Q: The target is a TetR family transcriptional regulator C-terminal domain-containing protein from Mobilicoccus sp.

Target sequence: MAVAHVVPTTPQQRVGTTIWLSYLAASVADAQLADILADAKRGQEDVTTQLLQAETGRSDEVCRARARRLIALADGLASRVLIGDLSAASALALIDEAWDDWGAGVETSP

Starting antibody Fv, numbered sequentially along each chain: VH: QVQLQQSDAELVKPGASVKISCKASGYFFIFDTIHWVKQKPEQGLEWIGYININYGLQKYNEKFKGKATLTADKSSSTAYMQLNSLTSEDSAVYFCKMSGGGYWGQGTTLTVSS VL: DIVMTQSQKFMSTSLGNRVSVTCKASQNIYDDLAWFQQKPGQSPKTLIYSASNRASGVPDRFTGSGSGTDFTLTINNVQSEDLAEYFCQQYLVSPFTFGGGTKLEIK

Predicted starting complex, target first:
Amino acid sequence: MAVAHVVPTTPQQRVGTTIWLSYLAASVADAQLADILADAKRGQEDVTTQLLQAETGRSDEVCRARARRLIALADGLASRVLIGDLSAASALALIDEAWDDWGAGVETSP
Amino acid sequence: QVQLQQSDAELVKPGASVKISCKASGYFFIFDTIHWVKQKPEQGLEWIGYININYGLQKYNEKFKGKATLTADKSSSTAYMQLNSLTSEDSAVYFCKMSGGGYWGQGTTLTVSS
Amino acid sequence: DIVMTQSQKFMSTSLGNRVSVTCKASQNIYDDLAWFQQKPGQSPKTLIYSASNRASGVPDRFTGSGSGTDFTLTINNVQSEDLAEYFCQQYLVSPFTFGGGTKLEIK
């Protein structure tokens, strides 16, 4: 799942997460960077929405709402994995569980 | 500084194809989704679709399926849009842009002339 | 498709005045709306995103407001360089549709 890529399970992913967090911190004092990061997050949401639509057949609006929650969860978990609070395996399991709960509790009919 | 640099204006004949490029620079490793927009005089702006350069995923406005083909080259941070079976209705300025509000490329003017 | 309507195609004003450009969505788009400025012969430039967030480098006389279906771009103290066309776009649901545009003339 595309949203799970934010969880640092490899050395390359840990470098990527570190860079993201560094830019996020820098954006407090750099409004142009903040605009850029906001645009990047919207792009991630667009892709995640499309992947959810392909997997579930649900509407763009429903999938976008879910994409926002999943990305927020993955972003939060990635920071905890980076500092060693959670293992990458535990973080991925939580993302998978959040995905499974959505499917289990929702009627798929229009 | 993020910049989207598009290829030069094109003059082509009906029935031909054209490929427009959009090269991203600056903080590009953060940005991996490029949108394409068509602007005709007096018809405003139309969203064509996007491509995610890293995953290779495309999303199209149904209106442009078959007309536009979006591709990307990750190694050069460049997105491409190919327009096929050109007619005078395809004469427009084409922009690339980042997601959300985003930065816009400078535009590529396409003229289809018989 | 979500239809974005800018009911005023043309607006005319004088320097120093306040103008409001409106944009209406055919269904709830929450705050997923951007405003763009396009000066003659130029590419669009982002003024506002997320309905009310001013992009960096945009003068504070540009203000975005509204949510849901009704959105407004307000330009206070209009300047000669504000001669442009203004577009809204929703980016909640694909296709990410634009309003028809509002051309602002400065007398």

A: Every structure and binding outcome here is computed rather than measured.

Q: What happens with VL Y91F and F96L in CDR-L3?

A: Predicted binding is far weaker. In the template, VL Y91 rests against target R42 and hydrogen-bonds to it through the backbone, while VL F96 touches target D46. The mutant cannot be placed reliably, so neither swap can be singled out.

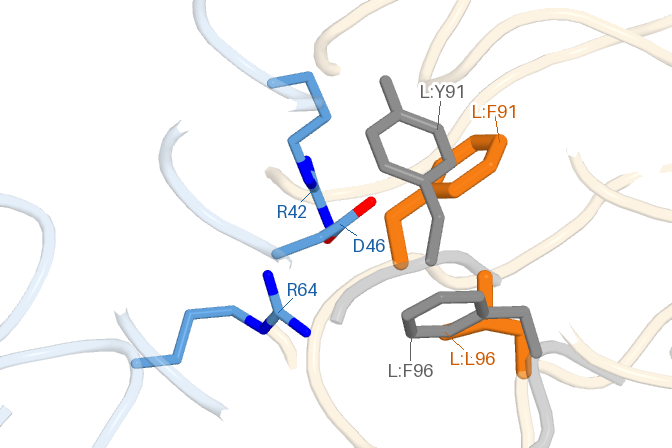
VL Y91F and F96L near target R42, D46 and R64, with old side chains gray, new ones orange and target residues blue. These views use one predicted model apiece and draw its polar contacts as dashes; the description keeps to bonds found in a majority of the models.

Q: And VH Y50I in CDR-H2?

A: The calculation strongly disfavors it. The tyrosine lies against target D46 and hydrogen-bonds to its backbone and to target Q50. Short, branched isoleucine may lack the reach, though its pose is too uncertain to tell.

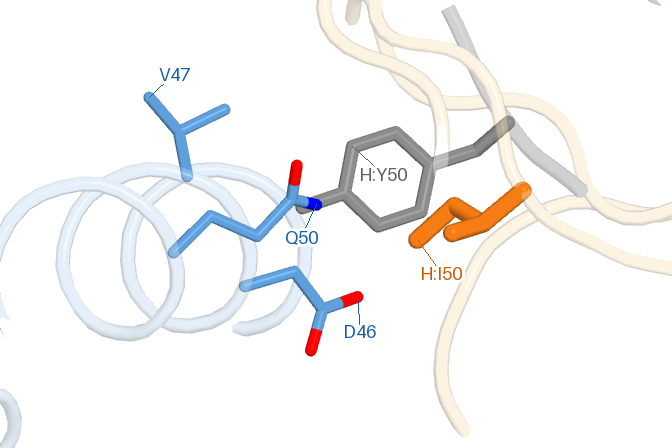
VH Y50I near target D46, V47 and Q50.

Q: How about VL A55Y in CDR-L2 with VL L92R in CDR-L3?

A: This mutant ranks higher and becomes the template. Where alanine only grazed target D35, tyrosine leans on it and hydrogen-bonds to target D39. VL R92 keeps the backbone hydrogen bond to target R64 but sits near the like charge of target R68. The tyrosine looks the likelier contributor, although it is not isolated.

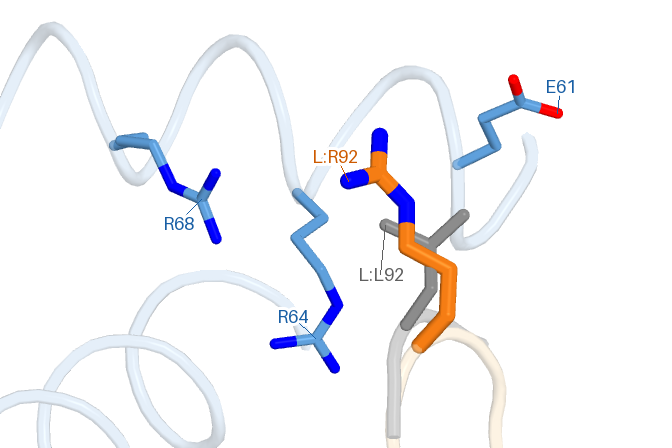
VL L92R near target E61, R64 and R68.

Q: What does VH G100S do in CDR-H3?

A: Computed binding goes down. Glycine brushes target D39 and R42, whereas serine makes no lasting contact. VH V2, Y27 and S99 also lose packing against target I36, L33 and R42 respectively, suggesting that the loop shape depends on glycine.

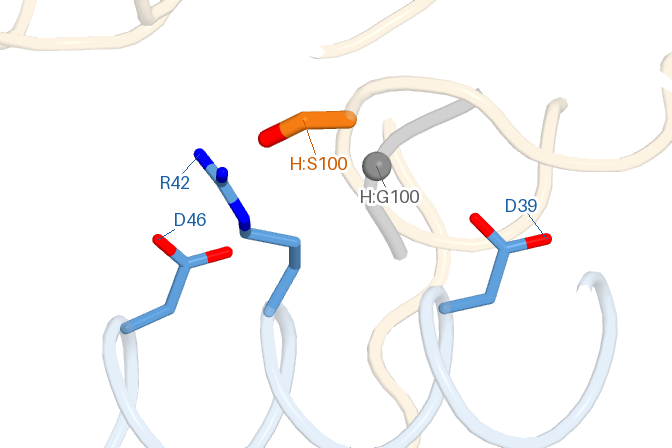
VH G100S near target D39, R42 and D46.

Q: And VH G102R in the same loop?

A: It is expected to reduce affinity sharply. The glycine backbone hydrogen-bonds to target D39, and with arginine no dependable pose emerges. Despite the nearby acids, there may be no room for a long cation.

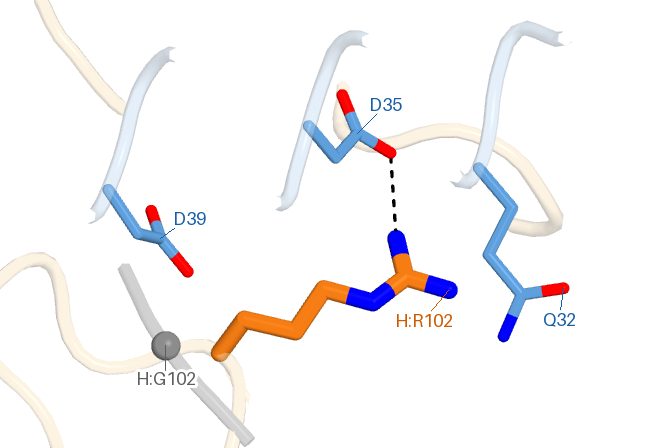
VH G102R near target Q32, D35 and D39.

Q: What about VL R92D and V93S in CDR-L3?

A: Predicted binding is about the same, so the template stays. Aspartate removes the like-charge pairing with target R68 and keeps the backbone bond to target R64, while serine touches target D60 as valine did. The backbone at VL 92 seems to matter more than the charge.

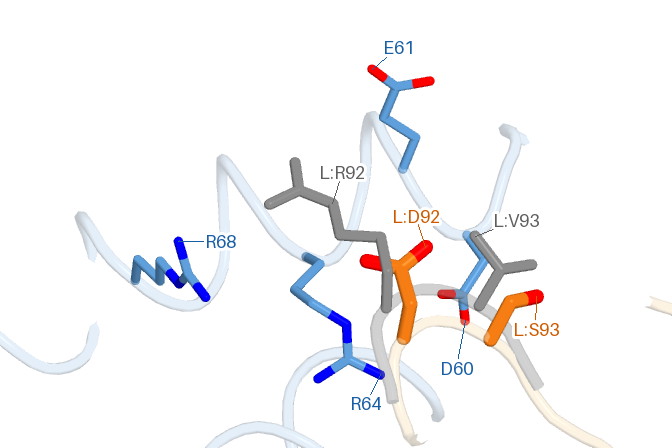
VL R92D and V93S near target D60, E61, R64 and R68.

Q: How does VH L57Y in CDR-H2 fare?

A: It ranks far lower. Leucine makes a hydrophobic contact with target L51. The larger, rigid ring may not fit there, but the model settles on no arrangement that could show this.

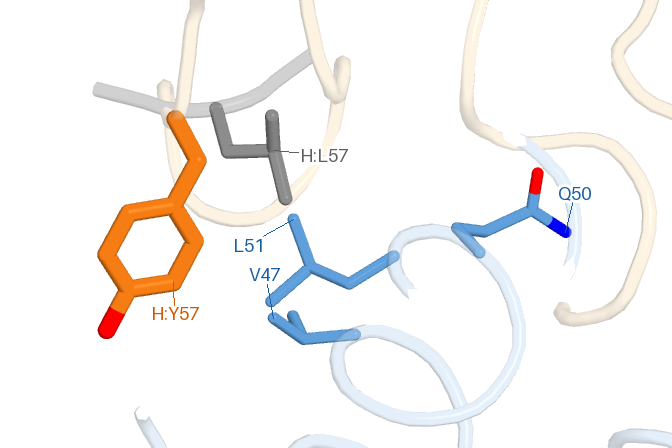
VH L57Y near target V47, Q50 and L51.

Q: What comes of VH Y50M with VL Y30F in CDR-L1?

A: Computed binding hardly moves, and the template is unchanged. Methionine gives up the tyrosine's hydrogen bonds but lies along target D46 and Q50. Neither ring at VL 30 makes a persistent contact. Taken with VH Y50I, this suggests that VH 50 needs reach more than a hydroxyl.

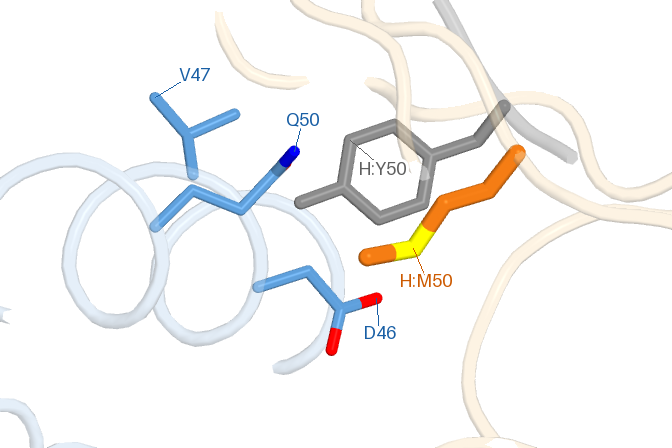
VH Y50M near target D46, V47 and Q50.

Q: And VH S99T in CDR-H3 with VL R92K?

A: The pair is heavily disfavored by the calculation. In the template, VH S99 touches target R42 and the VL R92 backbone bonds to target R64. The mutant has no trustworthy pose, and these contacts do not explain why such conservative swaps cost so much.

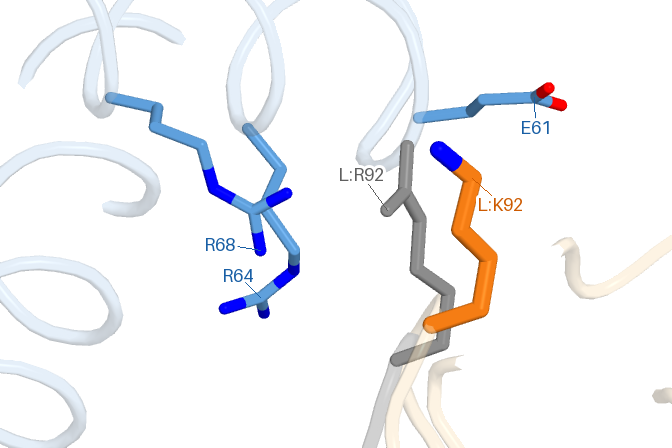
VL R92K near target E61, R64 and R68.

Q: What about VL Y30N with VL S56N in CDR-L2?

A: Predicted binding is much weaker. VL Y30 has no steady partner, but VL S56 nestles against target A31 and hydrogen-bonds to target D35 through both backbone and side chain. Asparagine might crowd that spot, though the placement is unreliable and either swap could be responsible.

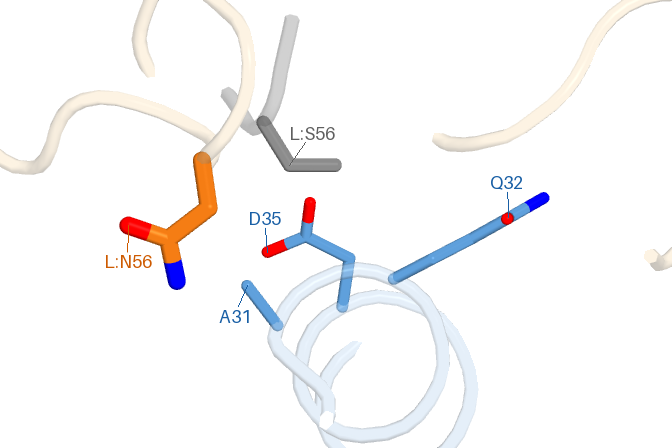
VL S56N near target A31, Q32 and D35.

Q: And VL S56A with VL F96K?

A: Together they are expected to enhance affinity, and both enter the template. Alanine loses the side-chain bond to target D35, keeps the backbone one and fits against target A31 and Q32. Lysine turns a plain contact with target D46 into a salt bridge. That plausibly outweighs its closeness to the positive target R64 and a lost hydrogen bond between VL S94 and target D60.

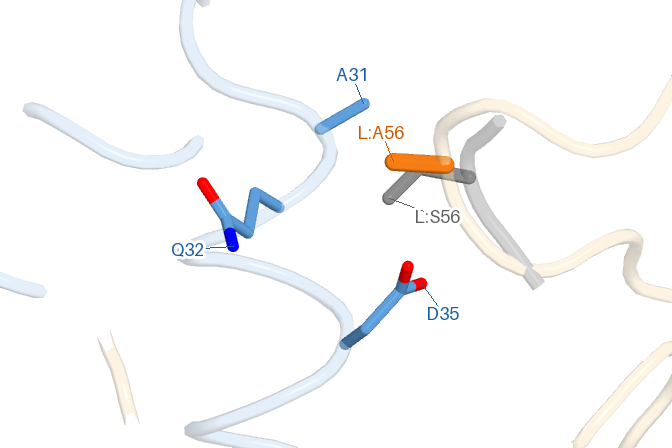
VL S56A near target A31, Q32 and D35.

Q: What follows from VH Y103G in CDR-H3 with VL Y91N?

A: Computed binding goes down steeply. VH Y103 covers target I36 and hydrogen-bonds to target Q32, and glycine does neither. Asparagine at VL 91 gives up the packing against target R42, only skimming target D46 and R64. New contacts elsewhere apparently cannot make up for losing both rings.

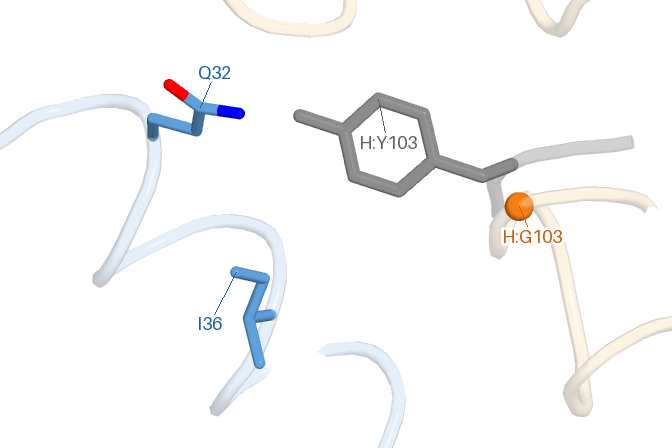
VH Y103G near target Q32 and I36.

Q: And VL Y55G with VL Y91N?

A: This mutant ranks much lower. Glycine loses the hydrogen bond to target D39 and most of the contact with target D35, while asparagine scarcely reaches target R42. Every mutant replacing VL Y91 is strongly disfavored, which hints that it matters, but each carries a second swap.

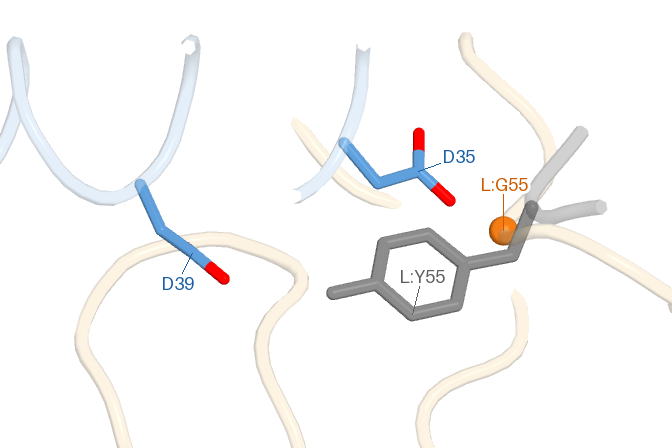
VL Y55G near target D35 and D39.

Q: What does VH S99Y do?

A: Predicted binding is stronger, making this the new template. Serine touches only target R42, but the ring spreads across target R42, G43 and D46, probably using the space that glycine leaves on the helix. The pose shifts: VH Y50 trades target D46 for V47, while VH Y27 gains target L37 and VH I30 gains target W20.

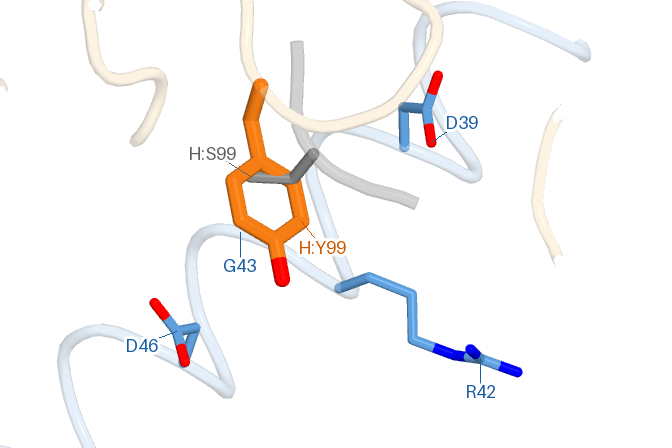
VH S99Y near target D39, R42, G43 and D46.

Q: What about reverting with VL A56S?

A: It ranks about level, so alanine stays. Both residues touch target A31 and Q32 and make the backbone bond to target D35. This suggests that the earlier paired gain came mainly from VL F96K.

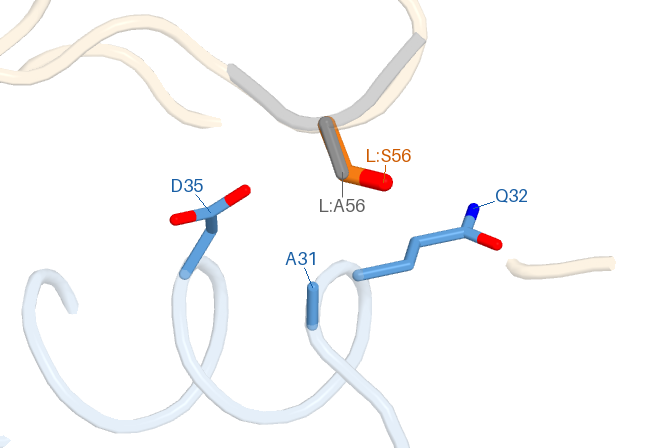
VL A56S near target A31, Q32 and D35.

Q: And VH Y99F with VL K96N?

A: They are expected to reduce affinity greatly. Phenylalanine still covers target R42, G43 and D46, but asparagine loses the salt bridge to target D46 and finds no stable replacement. The missing charge is the likelier cause, though the missing hydroxyl cannot be excluded.

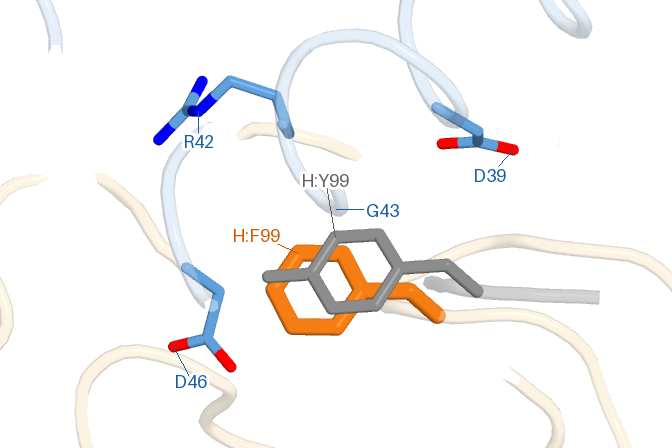
VH Y99F near target D39, R42, G43 and D46.

Q: Which design is best overall?

A: The template carrying VH S99Y and VL A55Y, S56A, L92R and F96K. It ranks far higher than the start, with a confidently predicted interface.

Its sequence: VH: QVQLQQSDAELVKPGASVKISCKASGYFFIFDTIHWVKQKPEQGLEWIGYININYGLQKYNEKFKGKATLTADKSSSTAYMQLNSLTSEDSAVYFCKMYGGGYWGQGTTLTVSS VL: DIVMTQSQKFMSTSLGNRVSVTCKASQNIYDDLAWFQQKPGQSPKTLIYSASNRYAGVPDRFTGSGSGTDFTLTINNVQSEDLAEYFCQQYRVSPKTFGGGTKLEIK

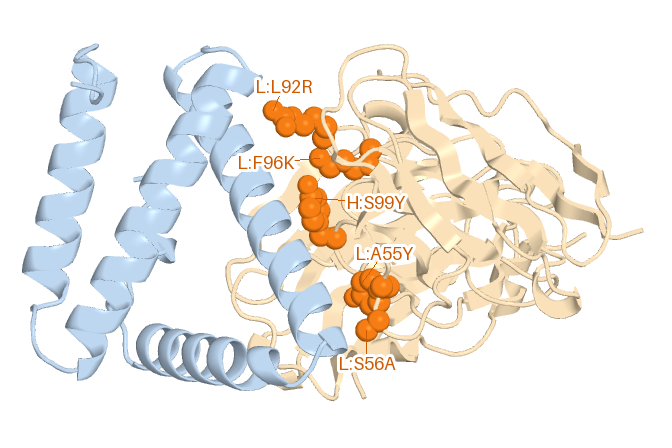
The whole final complex, with the target pale blue, the binder pale orange and side chains that differ from the start as orange spheres.

Q: What does this target want from a binder?

A: The predictions favor an interface centered on the target's helical stretch from D35 to D46. Target D46 suits a positive partner, VL K96, and target R42 pairs with the acidic VL D31 and D32. Tyrosines at VH 99 and VL 49 and 55 lie over this stretch, while VH Y27, I30 and Y103 cover the hydrophobic patch that includes target W20, Y23 and I36.

They also favor glycine at VH 100 and 102, letting the loop backbone approach target D39, along with alanine or serine at VL 56, leucine at VH 57 and a long side chain at VH 50. VL 92 appears to tolerate either charge.

The calculation disfavors adding side chains at those glycines, isoleucine at VH 50 and tyrosine at VH 57. On the less certain evidence of paired swaps, it also disfavors losing the charge at VL 96 or the tyrosines at VH 103, VL 55 and VL 91.